The target is a cupin domain-containing protein from *Streptomyces spinoverrucosus*, and the binder is a 91-residue minibinder. The chemical problem is that the site is several surfaces at once. Greasy and aromatic side chains line part of the sheet, acidic residues stud its strands, and a nearby loop exposes polar backbone and two histidines. A binder has to bury the first, respect the charge of the second and satisfy the hydrogen bonds of the third.

Structures and outcomes alike are computed: a model builds each complex and rates its interface, and nothing here is measured.

Target sequence: MAPYAELSMSGYHGPNIKNISLRMMVDQLLGAQHHTVFVCEIAPKSGPGRAAKVHYHPFEEIYYFTSGGMRGTLDGKDEVIETGDLVWVGTDGTHGFVNERAEPACWVEVQSPIPPTSDAFFFPDDD

Starting design: HRRRIKNGRLIRLKDDNGVLAIIAKLLAMAASFEKDEGDDERHEKFREFIKRFEDEADKEFKENDSEEFRRFYRMAVRIIEDMIDIFEKRR

Structure prediction before any mutation:
């Protein structure tokens, strides 16, 4: 069985999400039909480019933060996100993140339904 | 202006023991999946979580049925369906 990193079938492949590492845990390669689950880490502060730019997509996400914290924008509302928090992002909900702290932030993320392609990620600021 | 449905929310899990806490526990279990292939103890704990989820969801439907609860319930059910297919039966 290949390492879990080689099992990844989804995720964004472009410059608008930076310094976020992803480790896929559950996806289509394990037989999942409805969702993906992966572990994410956003690197400590090093400047404004260390984040996911605000984006949206036609699938839902739940984030469960397991360590650290960060700032996020959820449908235009600024939030401070801490360990133990859940973030829910519905279909086409805009969201973006930046970690300005000295330590990394980690969360478990679910996407449902399984994302169709990397092209399903939309960044309004790129238009 | 392009306006999308407002669907981003921060939910703080403090002393909440309902469906949201169970979803957080399911997510933590799913994140450790690859290390427990064939682990009977993990299968037993997974069945226990499903039972607790059903009990808490029944309470929530009776006491606090809302659109927000129903959205989280649907997502939790889909996660559970996939985990059942992976852990307890193959298609």
């Amino acid at each position: 069985m290949a390492p879990y990193a080689e099992l990844s079938m989804s995720g964004y492949h472009g410059p608008n999400i930076k310094n976020i590492s992803l480790r896929m845990m559950v996806d289509q390669l394990l037989g999942a039909q409805h969702h993906t689950v992966f572990v994410c880490e956003i690197a400590p502060k090093s400047g404004p480019g260390r984040a996911a730019k605000v984006h949206y997509h036609p699938f839902e996400e739940i984030y469960y933060f397991t360590s650290g914290g960060m700032r996020g924008t959820l449908d235009g509302k600024d939030e401070v996100i801490e360990t133990g928090d859940l973030v829910w992002v519905g279909t086409d909900g805009t969201h973006g993140f930046v970690n300005e702290r000295a330590e990394p932030a980690c969360w478990v993320e679910v996407q449902s339904p399984i994302p169709p392609t990397s092209d399903a990620f939309f960044f309004p600021d790129d238009d | 202006h392009r306006r999308r449905i407002k669907n981003g929310r921060l939910i703080r899990l403090k002393d909440d023991n309902g469906v949201l806490a169970i979803i957080a526990k399911l997510l933590a279990m799913a994140a450790s999946f690859e290390k427990d292939e064939g682990d009977d103890e993990r299968h037993e704990k997974f069945r226990e979580f499903i039972k607790r989820f059903e009990d808490e969801a029944d309470k929530e439907f009776k006491e606090n049925d809302s659109e927000e609860f129903r959205r989280f319930y649907r997502m939790a059910v889909r996660i559970i369906e996939d985990m059942i297919d992976i852990f307890e039966k193959r298609r």

On the target, I62, Y64, V108 and V110 belong to the greasy part, W88 sits on a strand with open backbone, E79 and D85 supply negative charge, and A32 to H35 form the polar loop. The starting binder lays its second strand along target residues 84 to 90 and covers the rest with helices 1 and 3. Each step below changes the current lead, which is replaced only when a variant ranks better.

## Step 1: R9W

R9 sits on the binder's second strand. Its backbone pairs with the backbone of target W88, but its side chain has no steady contact. The substitution puts a tryptophan there.

R9W comes out ahead in the prediction and becomes the current lead. The backbone pairing stays, and the new side chain now lies against W88. A likely reason is that an aromatic ring suits an aromatic neighbor better than a charged chain does.

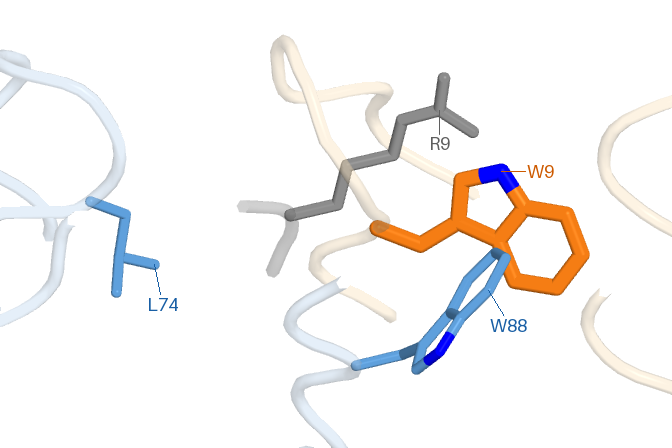
R9W, with the old arginine gray, the new tryptophan orange and the target's L74 and W88 blue. In every panel, a dashed line is a polar contact in that particular model; a bond that most other predictions lack is treated as absent in the text.

## Step 2: L13K/R71W/M75A/I86S

L13, in a loop, covers target Y64 and L86. The other three are on helix 3: R71 lies on W88, M75 reaches E60, E61, I62 and S112, and I86 fills a spot by L30, G31 and A32.

The combination is far inferior by the score, and the lead stays. The model no longer settles on a trustworthy bound arrangement, so there are no new contacts to read. Three of the four substitutions shrink or charge a greasy side chain, which probably weakens the buried surface, but the shares cannot be separated.

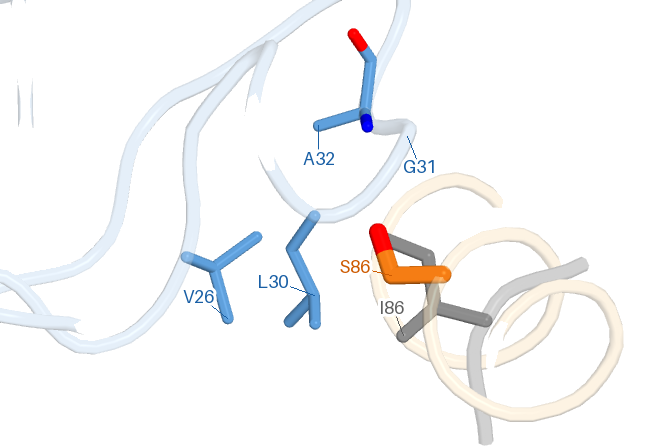
I86S laid onto the earlier design's pose, beside target V26, L30, G31 and A32.

## Step 3: A24Y

A24 is a small residue on helix 1, resting against target Y64. The substitution swaps it for a much larger tyrosine.

A24Y is predicted to be strongly deleterious, and the lead is unchanged. Again the model finds no dependable pose. The simplest inference is size: a bulky ring may not fit where alanine sits close to the target.

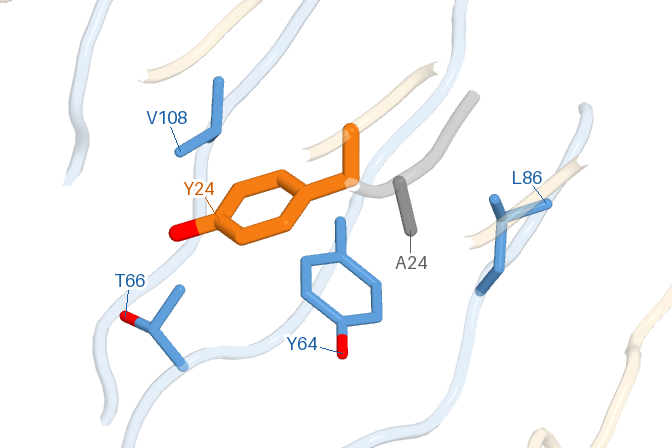
A24Y, with target Y64, T66, L86 and V108.

## Step 4: I23F/D36R

Both positions are on helix 1, and neither I23 nor D36 makes a steady contact with the target.

The pair ranks better and is carried forward as the current lead. F23 now reaches target I62, while R36 still touches nothing. Added greasy surface at position 23 is a plausible source of the gain, though the two substitutions are never tested apart.

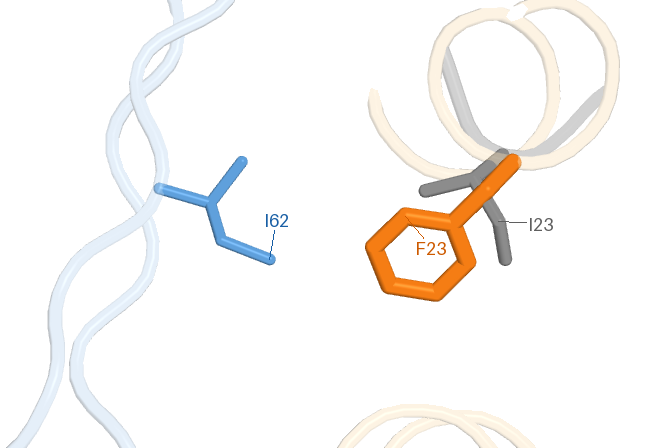
I23F, with target I62.

## Step 5: D82S

D82, on helix 3, is the binder's main hold on the polar loop. Its side chain hydrogen-bonds to the backbone of target Q33, H34 and H35 and to the side chain of H35, and it also rests against A32. The substitution keeps a polar group but removes the charge and some length.

D82S is expected to reduce affinity, so D82 stays. S82 only grazes A32 and H35, and the hydrogen bonds are gone. Serine is probably too short to replace the acid here.

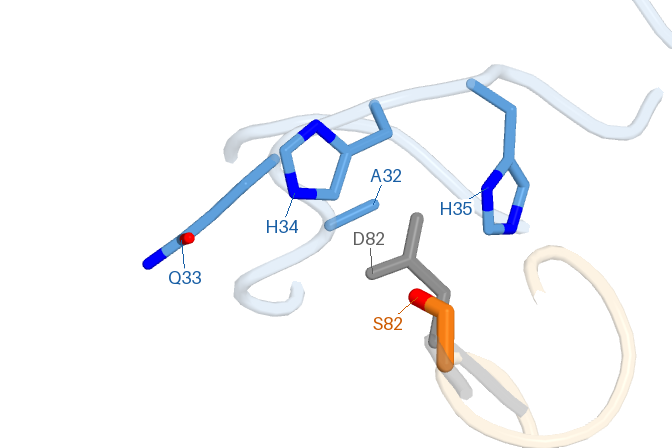
D82S, with target A32, Q33, H34 and H35.

## Step 6: D82E

The same aspartate, with the same loop contacts, is now replaced by glutamate, which has the same charge on a longer chain.

D82E is predicted to be beneficial and becomes the current lead. E82 keeps the hydrogen bonds to the backbone of Q33, H34 and H35 and to the H35 side chain. Nearby, M83 gains contact with target V37 and I86 with V26. The acid is evidently compatible with this loop at either length, but the contacts at position 82 itself do not show why the longer one scores higher.

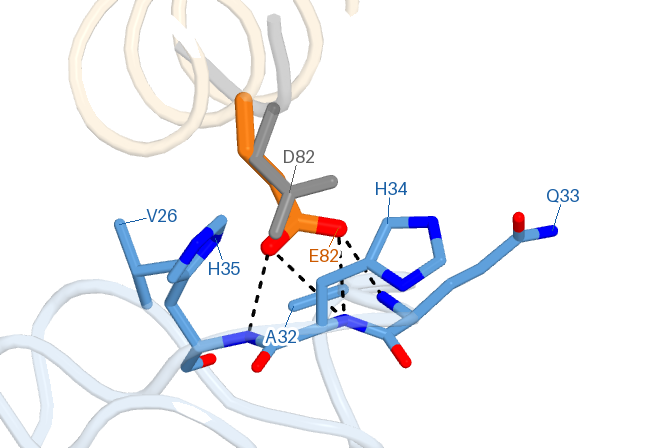
D82E, with target V26, A32, Q33, H34 and H35.

## Step 7: R12G

R12, on strand 2, forms a salt bridge with target D85, and its side chain hydrogen-bonds to the backbone of V80. Glycine removes all of that side chain.

R12G is predicted to be neutral, and the lead keeps its arginine. G12 merely brushes G84 and D85. The salt bridge may therefore add little to the computed affinity, perhaps because charges at a protein surface are also well served by water.

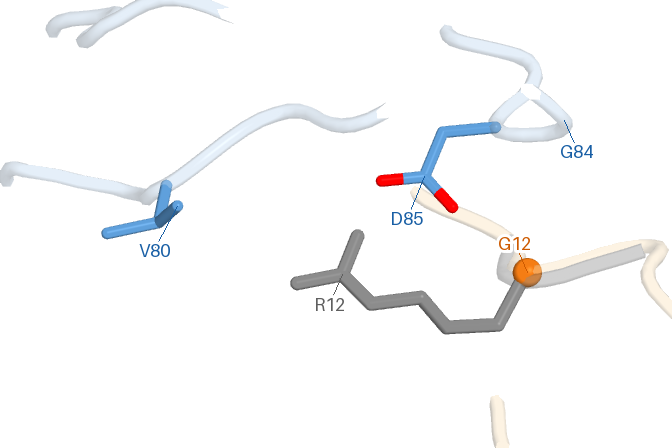
R12G, with target V80, G84 and D85.

## Step 8: R12E

The same arginine, with its salt bridge to D85, is replaced by a residue of opposite charge.

R12E ranks far worse, and R12 remains. E12 has only a glancing contact with G84 and D85, much as glycine has. Since simply losing the arginine costs almost nothing, the likely problem is the negative charge itself, placed close to an acidic residue of the target.

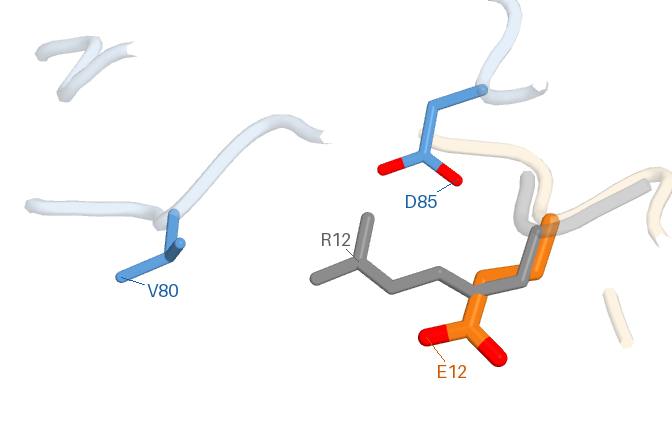
R12E, with target V80 and D85.

## Step 9: L13A/F72I

L13 covers target Y64 and L86 and pairs by backbone with G84. F72, on helix 3, lies against W88.

The pair falls far behind in the prediction and is not kept. A13 touches G84 and makes a backbone hydrogen bond to D85, but no longer reaches Y64 or L86. I72 still contacts W88. Lost greasy surface at position 13 is a reasonable suspect, while the part played by F72I stays open.

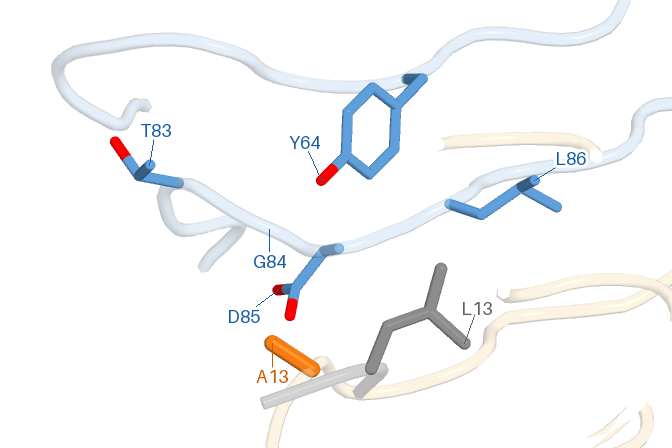
L13A, with target Y64, T83, G84, D85 and L86.

## Step 10: W9G

W9, which came in at the first step, pairs with W88 through its backbone and covers it with its ring. Glycine tests the position without a side chain.

W9G is expected to reduce affinity sharply, and W9 stays. The backbone pairing with W88 survives, but the ring contact is gone. Farther along, the salt bridge between R3 and target E79 is also lost. The pairing alone does not appear to be enough, and the missing aromatic surface probably matters.

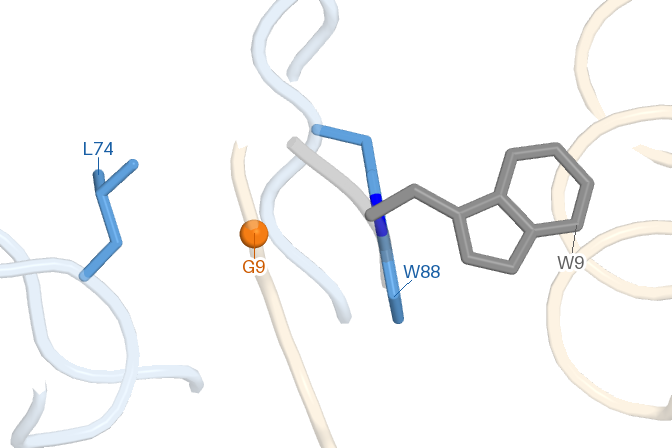
W9G, with target L74 and W88.

## Step 11: E82M

E82 holds the polar loop through hydrogen bonds to the backbone of Q33, H34 and H35 and to the H35 side chain. Methionine is similar in length but has no charge.

E82M is far inferior by the score, and the lead stands. M82 turns up against target V26 instead, leaving the loop's hydrogen bonds unmet. Length without polarity does not seem to suit this spot.

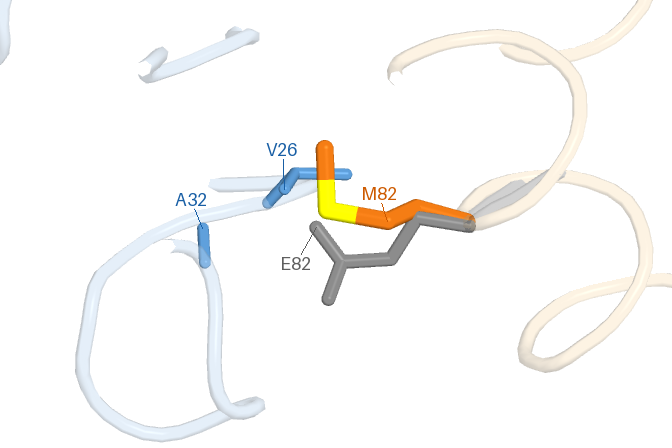
E82M, with the old binder laid onto the new pose, beside target V26 and A32.

## Step 12: I5F/F72Y

I5, on the first strand, touches target V89. F72 lies against W88.

This pair comes out behind in the prediction, so neither change is kept. F5 moves onto L74, D75, K77 and E79, and Y72 still covers W88. Both new residues have good contact, while I86 and F87 each lose V26. The contacts do not explain the result clearly, and the two substitutions cannot be told apart.

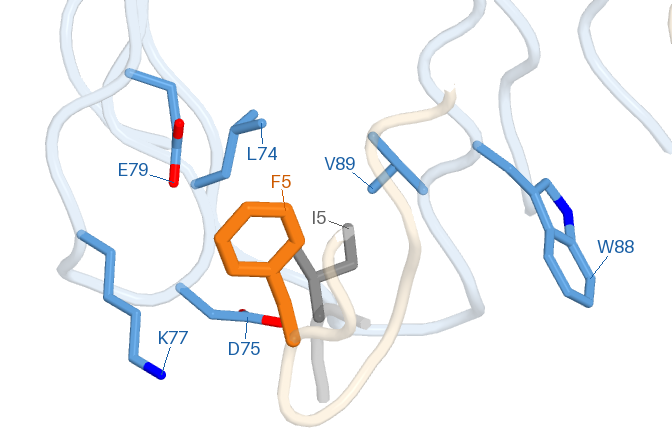
I5F, with target L74, D75, K77, E79, W88 and V89.

## Step 13: R78G

R78, on helix 3, has only a marginal contact with target H35.

R78G makes next to no difference to the predicted affinity, and the lead is left as it was. G78 forms a backbone hydrogen bond to H35. The arginine side chain had little to lose, which fits the flat outcome.

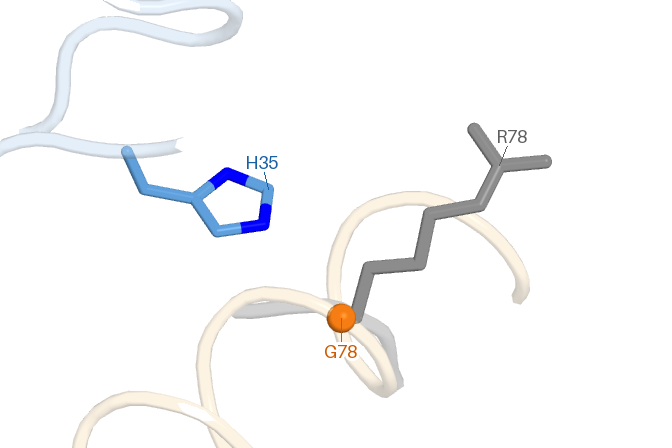
R78G, with target H35.

## Step 14: R3Y/I79S

R3, on strand 1, forms a salt bridge with target E79 but also lies near the like-charged K77. I79, on helix 3, covers H35 and V110.

The pair is predicted to be deleterious and is set aside. Y3 has no steady contact. S79 stays by H35, with a backbone hydrogen bond, but gives up V110. Losing a salt bridge and losing greasy surface could each contribute, and nothing here separates them.

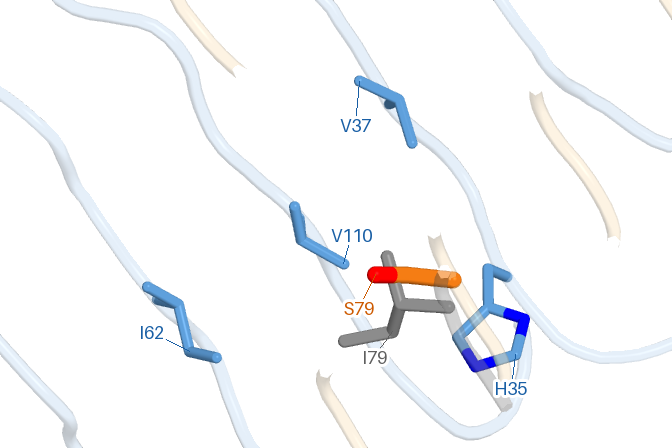
I79S, with target H35, V37, I62 and V110.

## Step 15: G8I/W9Y/A24G/R71Q

G8 hardly meets W88, while its neighbor W9 covers it. A24 rests on Y64. R71 lies on W88 and forms a salt bridge with target E60.

Together these are expected to enhance affinity, and the set becomes the current lead. I8 now reaches L74, D75, V89 and G93. Y9 keeps both the backbone pairing and the ring contact with W88. G24 and Q71 have only slight contact with Y64 and W88. The new greasy surface at position 8 may help, but no single substitution can claim the gain.

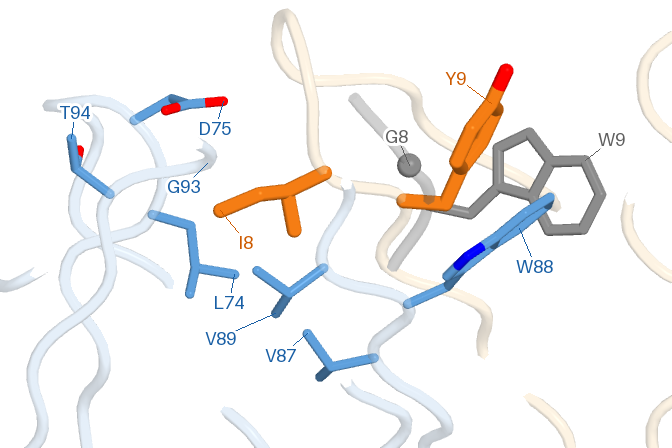
G8I and W9Y, with target L74, D75, V87, W88, V89, G93 and T94.

## Step 16: L13A

L13 is now trimmed alone. In this lead it covers L86 and pairs by backbone with G84.

L13A ranks worse, and the leucine stays. A13 sits by G84 with a backbone hydrogen bond to D85, but the contact with L86 and the pairing with G84 are both lost. The smaller side chain probably leaves greasy surface uncovered.

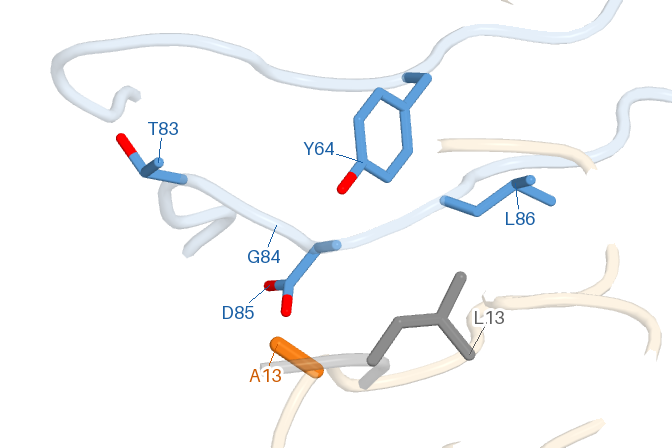
L13A, with target Y64, T83, G84, D85 and L86.

## Step 17: L10K/L13R/M75R/E82D

L10 rests against E79 and D85, L13 against L86, and M75 against I62 and W88. E82 holds the polar loop.

The combination is far behind by the score and is not adopted. K10 gains a salt bridge with D85 and R75 one with E60, but R13 finds no steady partner. D82 keeps H34 and H35 but drops A32 and Q33. New charge pairs evidently do not make up for what the set loses, though the costs cannot be divided.

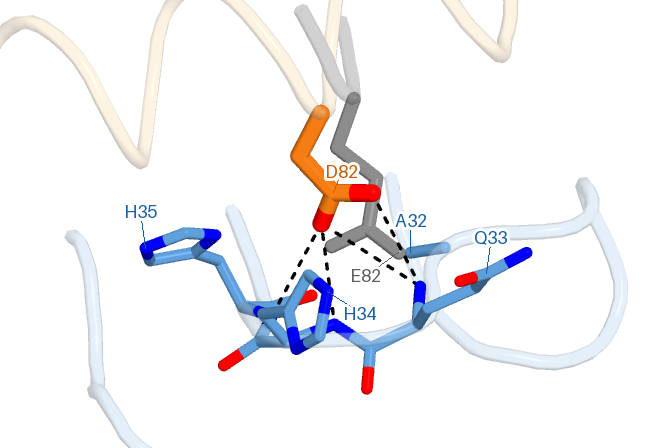
E82D, with target A32, Q33, H34 and H35.

## The overall best

The best design is the one from step 15. It is predicted to be far better than the starting design, and its modelled interface is confident.

Final design: HRRRIKNIYLIRLKDDNGVLAIFGKLLAMAASFEKREGDDERHEKFREFIKRFEDEADKEFKENDSEEFRQFYRMAVRIIEEMIDIFEKRR

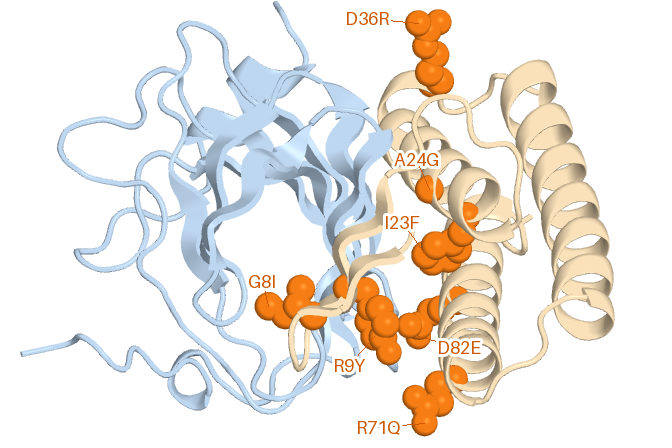
The whole final complex, target pale blue and binder pale orange, with side chains that differ from the start as orange spheres.

## What this target wants from a binder

The predictions favor an aromatic residue at position 9, over target W88: tryptophan improves on arginine, glycine is costly, and tyrosine is part of a winning set. At position 82 they favor an acid facing the A32 to H35 loop, preferably glutamate, since serine and methionine both lose.

Position 13 calls for leucine against L86. Alanine alone is worse, and lysine and arginine appear only in losing sets. Position 24 should stay small. Phenylalanine at 23 and isoleucine at 8 look promising, but each arrives with other changes. Keeping F72, M75, I79 and I86 is prudent for the same reason in reverse: their replacements lose only in company.

Position 12 tolerates arginine or glycine but not glutamate, so negative charge near D85 is best avoided. R78 appears dispensable. More broadly, the predictions favor greasy and aromatic cover on the sheet and a well-placed acid at the loop, and they give little credit to a salt bridge simply for being there.